# Fitting a minibinder to a NADAR domain protein

This site on a NADAR domain-containing protein from Bacillales poses a mixed chemical problem. Nonpolar patches lie among charged side chains, and strand edges expose backbone groups to water. A binder has to cover the former while finding partners for the polar groups it buries.

Target sequence: MAPGFPIFIGDIKIRTSEALYQACRFPHLPDVQRAIIREASPMTAKMKSKPHCRHSRADWDDVRIKIMRWCLRIKLFQNWTTFAVELERTEDFPIVEESHKDSFWGAIPDEDNHLYGTNALGRLLMELREEARNIHEESVVINTPNLEQFLLFGEPIPRITCRLKQQPSVVKSKSEKSDIEQIFLFEE

Starting minibinder, 65 residues: MTRRPLRQVPTNASPEEIERAREAVLAPLRADDRDLAETLEENPVRIPAAMPRVPAGYFGFSLDD

In silico complex, binder last:
């Protein structure tokens, strides 16, 4: 299974970007969000989301790409020294997310030895790869999508500031002055 | 990380074919956010399976149930 790239919204640790993405369906259902965020793997987070999908925010289909883009940017900038390396390993090749069933986020094998689909996730990953190559700053601000009811556990989700100079090491929870810095700014 | 490296697969695709595939994937993302999902769905990609690509879930999302 792919290793996790953990992310933080304020003080809330989220083990996978899939969990954050799925939780964003349910700004009005904090208990559903907690059940999803609790999961350690993308697959189990998605499984916890599926029974509630009919109760997703009404505009989900209109905003889900924007939300996925936001999730991916958080993953990249909070895991800069690891995830950016993985993106660069794809060089300049197209990123196509092969799937058996999902032709929107990925592409499905067809009978002519091709992959066919919208490949929205692959498109966003290529966009993100280009963004990573063009970042020269020591920090990045990730603004929230301009959406109504963008909440996690009933609270507005804040803008996120990431310092990109991080050492890939075990995070020491007893000191915030360690060699590893992640800065979360509280929005007014 | 203990994850296996991406496989390098030889390809006969020319630099022009690679760039055409890149542009087909990227161009619709430049659309206005208001219509982005429809623009992407109206412009699906179709590429040879032999084209270098990543397996599902490599970047931490689960597309399959």
């Amino acid at each position: 299974m792919a290793p996790g790239f953990p992310i933080f919204i304020g003080d809330i640790k989220i083990r996978t970007s899939e969990a954050l993405y799925q939780a964003c369906r349910f700004p009005h259902l904090p208990d559903v969000q907690r059940a999803i965020i609790r999961e350690a793997s993308p697959m189990t987070a998605k499984m916890k989301s599926k029974p509630h999908c009919r109760h997703s925010r009404a505009d989900w289909d209109d905003v889900r790409i924007k939300i996925m883009r936001w999730c991916l940017r958080i993953k990249l900038f909070q895991n800069w020294t690891t995830f950016a390396v993985e993106l660069e390993r794809t060089e300049d090749f197209p990123i196509v997310e092969e799937s058996h069933k999902d032709s929107f986020w990925g592409a499905i094998p067809d009978e002519d030895n091709h992959l066919y689909g919208t490949n929205a996730l692959g498109r966003l990953l290529m966009e993100l790869r280009e963004e990573a190559r063009n970042i020269h700053e020591e920090s990045v601000v990730i603004n929230t999508p301009n959406l109504e009811q963008f909440l996690l556990f009933g609270e507005p989700i804040p803008r996120i500031t990431c310092r990109l100079k991080q050492q890939p090491s075990v995070v020491k929870s007893k000191s915030e002055k360690s060699d590893i810095e992640q800065i979360f700014l509280f929005e007014e | 990380m203990t994850r296996r490296p991406l496989r390098q697969v030889p390809t006969n695709a020319s630099p022009e074919e690679i760039e055409r595939a890149r542009e087909a994937v990227l161009a619709p993302l430049r659309a206005d956010d208001r219509d982005l999902a429809e623009t992407l769905e109206e412009n699906p990609v179709r590429i040879p399976a032999a084209m270098p690509r990543v397996p599902a879930g490599y970047f931490g999302f689960s597309l399959d149930d």

In the starting model, the binder's first helix lay against target Arg123 and Met126, its second strand paired with target Leu115 and Gly117, and its C-terminal loop set Phe59 and Phe61 against the target's helices. All structures and binding effects described here were computed, and none was tested experimentally.

## I18W/R46T/V54R

This design ranked worse than the start, and its pose could not be modeled reliably. Binder Arg46 had formed salt bridges with target Asp110 and Asp112, which a short, neutral threonine cannot reproduce. That is a plausible cost, but binder Ile18, against target Phe93, and the lightly engaged Val54 changed too, so the blame could not be assigned.

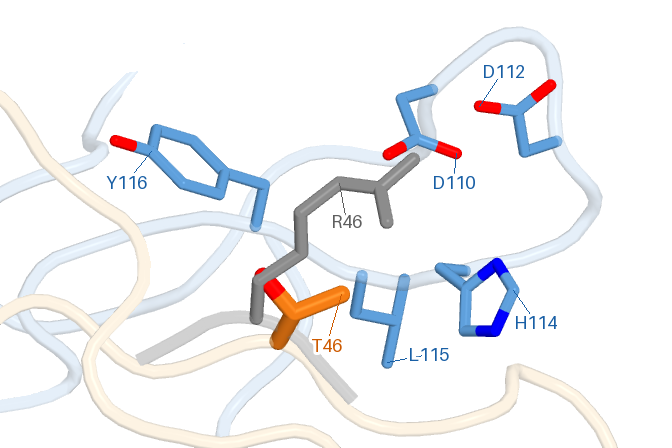
R46T near target Asp110, Asp112 and Tyr116, with the old side chain gray, the new one orange and target residues blue. Dashes in these pictures mark polar contacts in a single prediction; only those that persist from model to model count as bonds in the text.

## Y58Q

Y58Q was predicted to be harmless, though no improvement. Binder Tyr58 had hydrogen-bonded to target Glu86 and Arg89, whereas glutamine only grazed Thr90 and Leu185. New backbone hydrogen bonds from binder Val54 to target Pro94 and Val96 may have offset the loss.

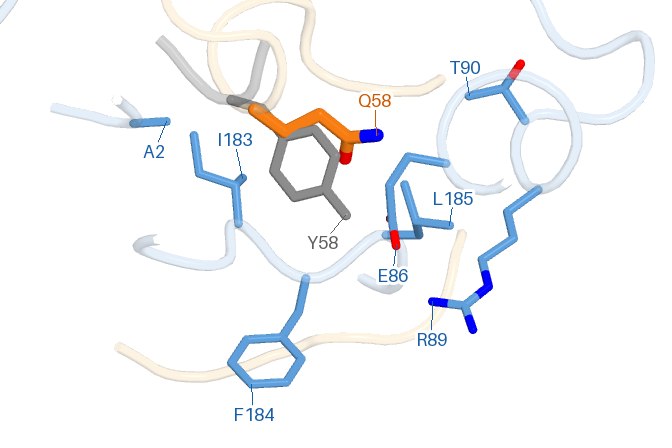
Y58Q beside target Glu86, Arg89, Thr90 and Leu185.

## S62A

Computed binding stayed about the same with S62A. Alanine kept serine's contact with target Pro42 and its backbone hydrogen bond to Lys46, and added one to Glu18. Because these bonds used the binder's main chain, the hydroxyl appeared dispensable.

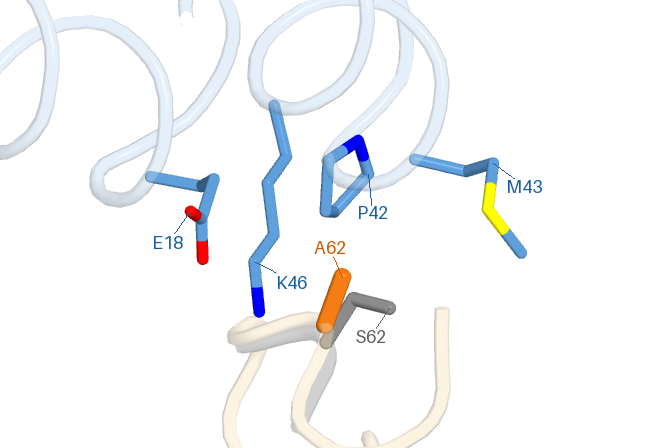
S62A with target Glu18, Pro42 and Lys46.

## S62L

S62L also ranked level with the start. Leucine made the same backbone bonds as alanine and reached target Met43 as well. The position evidently had room for a larger side chain but did not reward it.

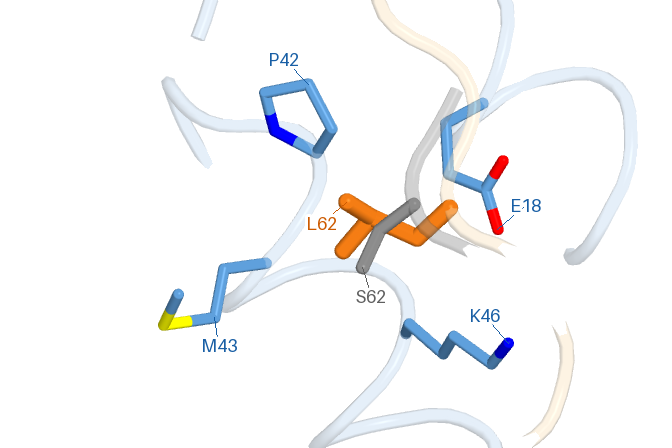
S62L with target Glu18, Pro42, Met43 and Lys46.

## V45S

V45S was expected to reduce affinity. Binder Val45 had paired its backbone with target Gly117, and with serine no dependable pose emerged. Serine can make the same bond, so the likelier loss was valine's nonpolar bulk or its preference for a strand conformation.

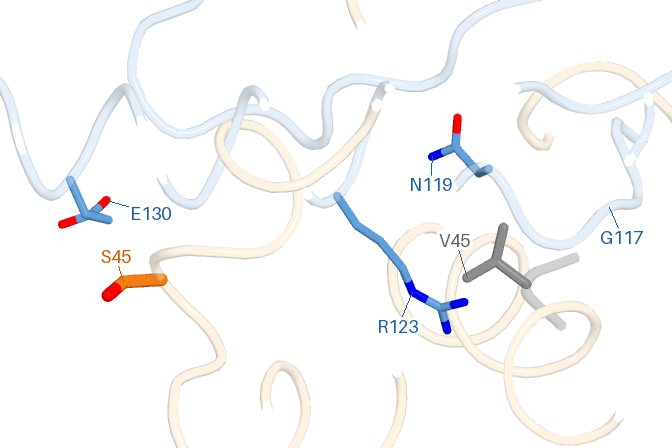
V45S laid onto the earlier design's pose, near target Gly117, Asn119 and Arg123.

## P44L

Computed binding went down with P44L. Binder Pro44 had rested against target Tyr116 just before the second strand, and the leucine variant could not be placed with confidence. Leucine is also nonpolar, which suggests that proline's compact ring or its restraint on the backbone mattered.

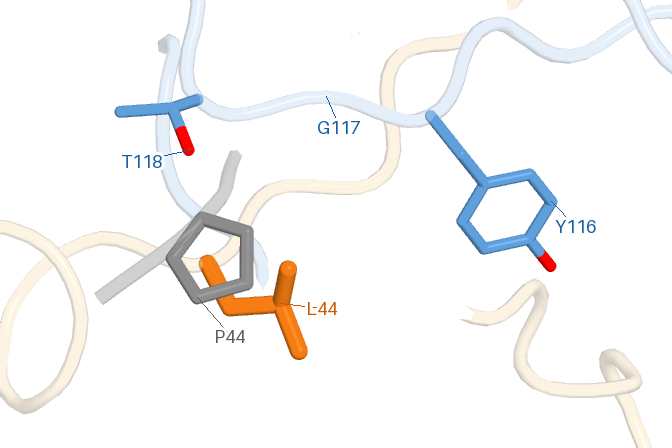
P44L beside target Tyr116, Gly117 and Thr118.

## E41S

E41S left the ranking essentially unchanged, and the start remained the best design so far. Binder Glu41 had lain against target Phe104, which the shorter serine scarcely reached. That contact seemed to contribute little.

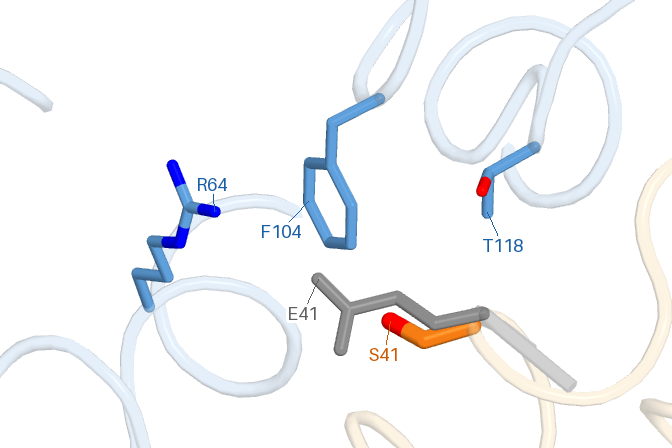
E41S near target Arg64, Phe104 and Thr118.

## P52A

P52A ranked better and was carried forward. Binder Pro52 had touched target Phe93; alanine met Val96 instead, and the pose shifted. Binder Arg53 gave up its salt bridge with target Glu98, settled against Thr90 and Phe93, and gained a backbone hydrogen bond to Pro94. Removing the ring probably let the binder's third strand align better with the target.

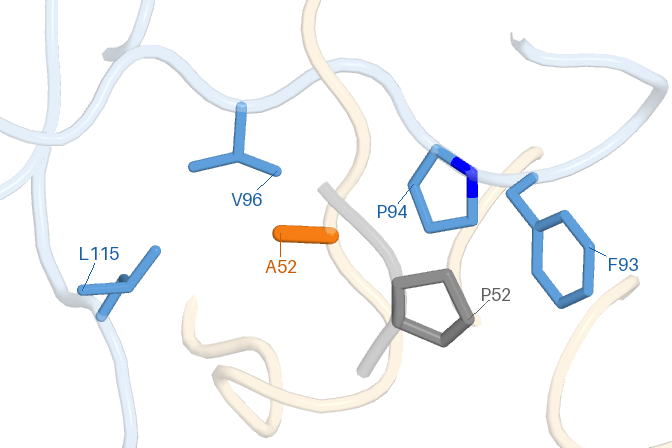
P52A among target Phe93, Pro94, Val96 and Leu115.

## P44A/V54G/D65E

Added to P52A, these replacements were predicted to be harmful. Binder Ala44 still touched target Tyr116, but Gly54 lost valine's contact with target Glu97, and Glu65 lost aspartate's salt bridge with target Lys46. Glycine may also have loosened the strand, although the individual effects could not be separated.

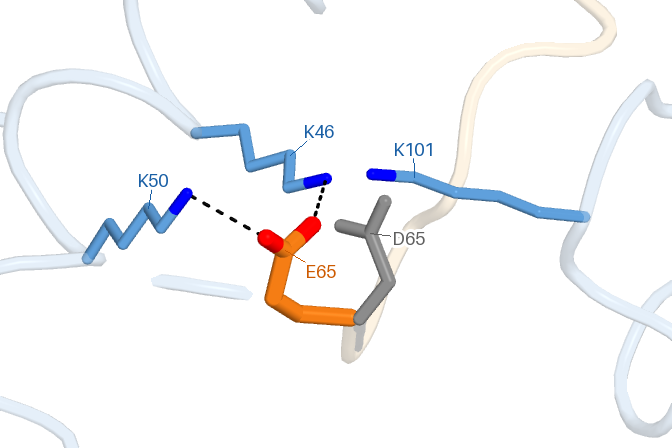
D65E near target Lys46, Lys50 and Lys101.

## T2Y/R22T/A49K

This combination ranked about level with the best design so far and was not kept. Binder Lys49 gained a salt bridge with target Glu98. Binder Thr22 lost arginine's bridge to target Glu130 but hydrogen-bonded to the backbone of target Asp92, while binder position 2 still made no lasting contact. The gains and losses may have canceled.

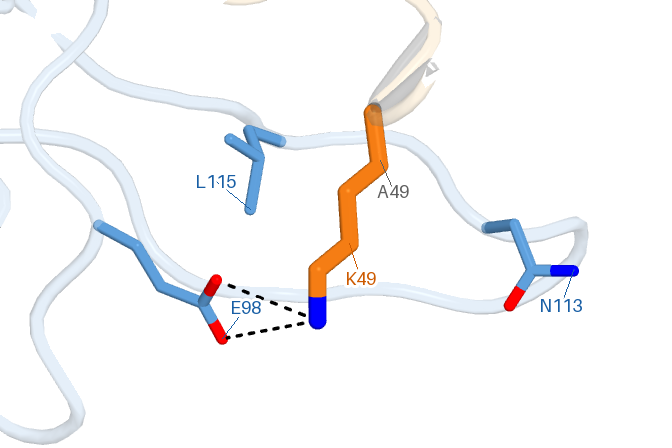
A49K with target Glu98, Asn113 and Leu115.

## L26F/R53N/P55I

Computed binding fell with this set. The pose shifted, and binder Ile55 paired its backbone with target Val96 and Glu98, leaving the patch around target Phe83, Leu87 and Leu125 that proline had covered. Binder Asn53 kept its backbone pairing but lost target Phe93, and Phe26 touched target Met126 as leucine had. Added strand pairing was therefore no guarantee of improvement.

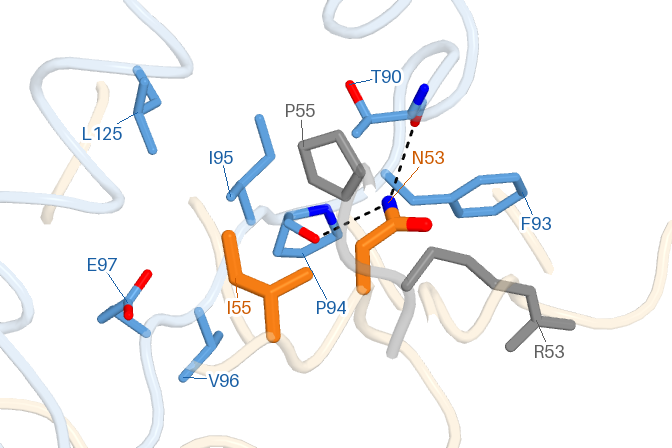
P55I and R53N near target Thr90, Pro94, Val96 and Glu97, with the old binder laid onto the new pose.

## L29F/P44I/Y58V

This design ranked far worse and had no trustworthy pose. Binder Leu29 had contacted target Arg123 and Glu127, Pro44 had met target Tyr116, and Tyr58 had met target Leu121. The earlier P44L result made the loss of proline a suspect, but either other replacement could have contributed.

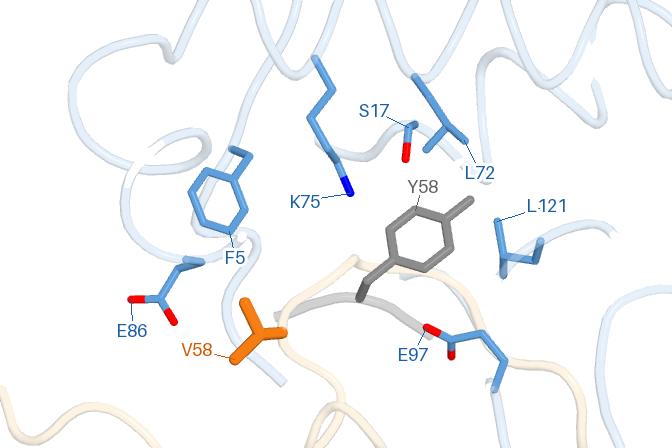
Y58V near target Leu72, Glu86, Glu97 and Leu121.

## V25F

V25F was expected to enhance affinity greatly, and it joined P52A in the best design so far. In the binder's first helix, valine had touched target Arg123 and Met126. Phenylalanine kept both and extended to target Pro94, Val96 and Asn119, while its backbone hydrogen-bonded to Arg123. The ring apparently filled a space between the target's helix and strand that valine was too small to span.

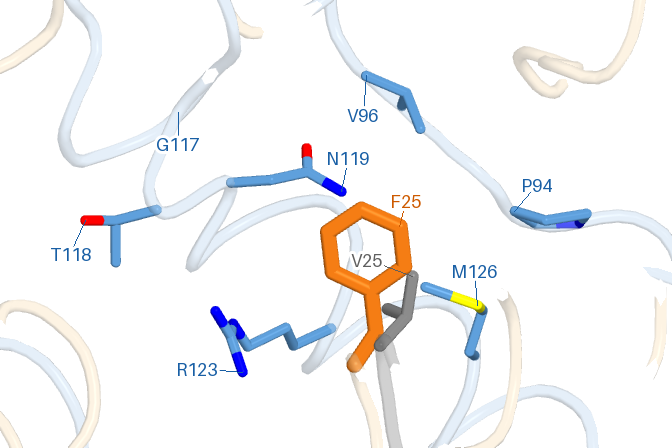
V25F among target Pro94, Val96, Asn119, Arg123 and Met126.

## R22E

The charge reversal R22E ranked worse. Binder Arg22 had lain against target Asp92 and hydrogen-bonded to its backbone. Glutamate exchanged those contacts for a salt bridge with target Arg129, which apparently did not repay the loss. Unlike arginine or the threonine tried earlier, a carboxylate cannot donate a hydrogen bond to a carbonyl.

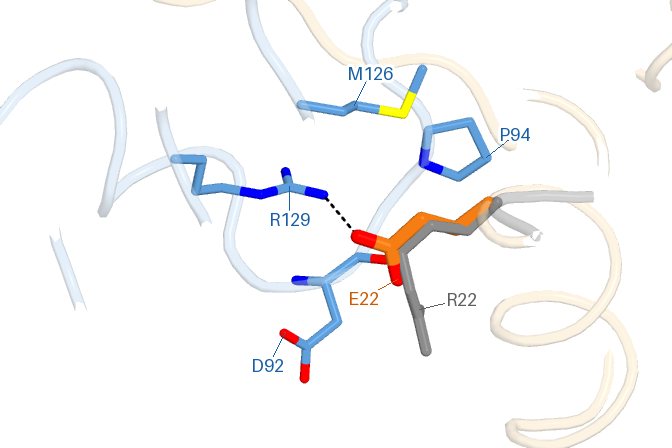
R22E with target Asp92, Pro94, Met126 and Arg129.

## P5T/Q8K/P55S

Computed binding went up with these replacements, and all were carried forward. Binder Lys8 formed a salt bridge with target Glu91 where glutamine had made no steady contact, and binder Arg53 also bridged to Glu91. Binder Thr5 only brushed target Phe184.

Binder Ser55 left proline's contacts around target Leu87 and Leu125, paired its backbone with target Val96 and Glu98, and hydrogen-bonded to Glu97. Isoleucine had made the same backbone pairing in a design that ranked worse, so the hydroxyl or the new salt bridges may have made the difference. No design isolated either.

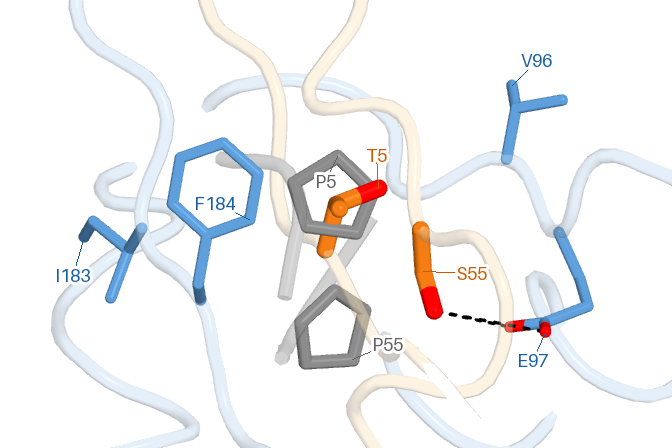
P55S and P5T near target Val96, Glu97 and Phe184, with the old binder laid onto the new pose.

## A24D/L29P/F59K

This set was predicted to be very harmful, and no reliable complex resulted. Binder Phe59 had nestled among target Phe83, Leu87 and Leu125, a poor environment for lysine's charge. Proline at binder position 29 could also have distorted the helix facing target Arg123 and Glu127. Binder Ala24 had made only a glancing contact, but its replacement could not be cleared of blame.

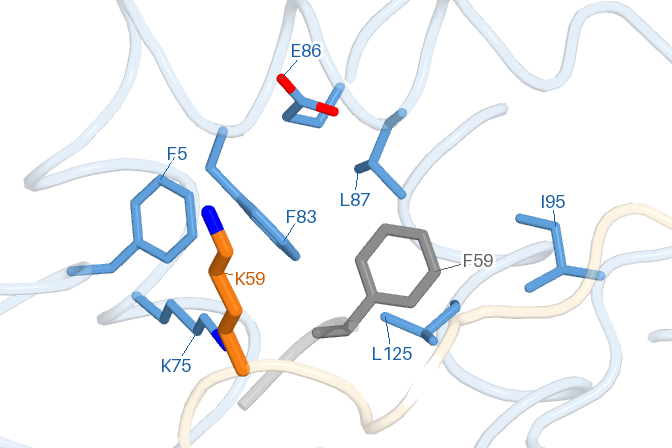
F59K among target Lys75, Phe83, Leu87 and Leu125.

## R3K/R7L/A49G

Computed binding held about steady here, and the replacements were not kept. Binder Leu7 traded arginine's salt bridge with target Glu98 for contact with Gln182, and binder Lys3 settled against target Phe184 and Phe186. Binder Gly49 preserved the backbone bond to target Asn113. The added contacts near the target's C-terminus brought no net benefit.

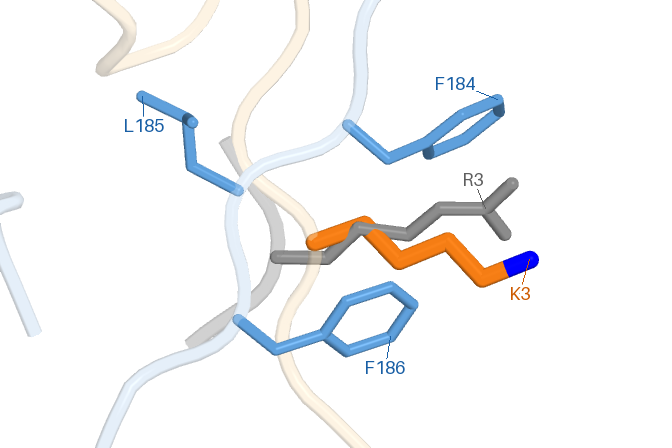
R3K beside target Phe184, Leu185 and Phe186.

## V45I

V45I was predicted to be harmless but offered no gain, so valine stayed. Isoleucine retained the backbone bond to target Gly117 and added contact with Asn119. Together with the serine result, this suggested that the position favors a nonpolar, beta-branched residue.

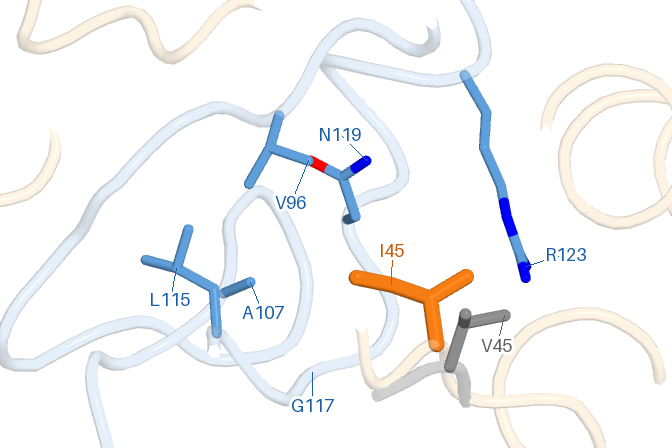
V45I near target Leu115, Gly117 and Asn119.

## The final design

The best design overall was P5T/Q8K/V25F/P52A/P55S. It ranked far better than the start, and its interface was predicted with confidence.

Final sequence: MTRRTLRKVPTNASPEEIERAREAFLAPLRADDRDLAETLEENPVRIPAAMARVSAGYFGFSLDD

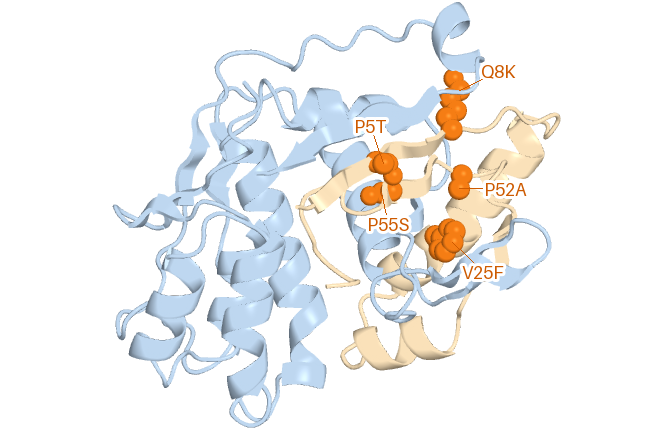
The whole final complex, with the target pale blue, the binder pale orange and side chains that differ from the start as orange spheres.

## What this target wants from a binder

The predictions favor aromatic anchors joined by backbone pairing. The clearest preference is for phenylalanine at binder position 25, spanning target Pro94, Val96, Arg123 and Met126. Binder Phe59 and Phe61 cover further nonpolar patches and seem worth keeping, although Phe59 was changed only in combination and Phe61 never was.

Along the strand segment at target Leu115 to Gly117, the models favor binder Pro44, then valine or isoleucine at 45, with Arg46 facing target Asp110 and Asp112. Along target Pro94 to Glu98, they favor alanine over proline at binder position 52. Binder Ser55 near target Glu97 and Lys8 near target Glu91 are supported only as part of a group. Binder positions 41 and 62 appear tolerant.

The predictions argue against serine at binder position 45, glutamate at 22 and replacing Pro44, and, less certainly, against a charge at 59 or a proline at 29. A new salt bridge or hydrogen bond is best weighed against the contacts it displaces.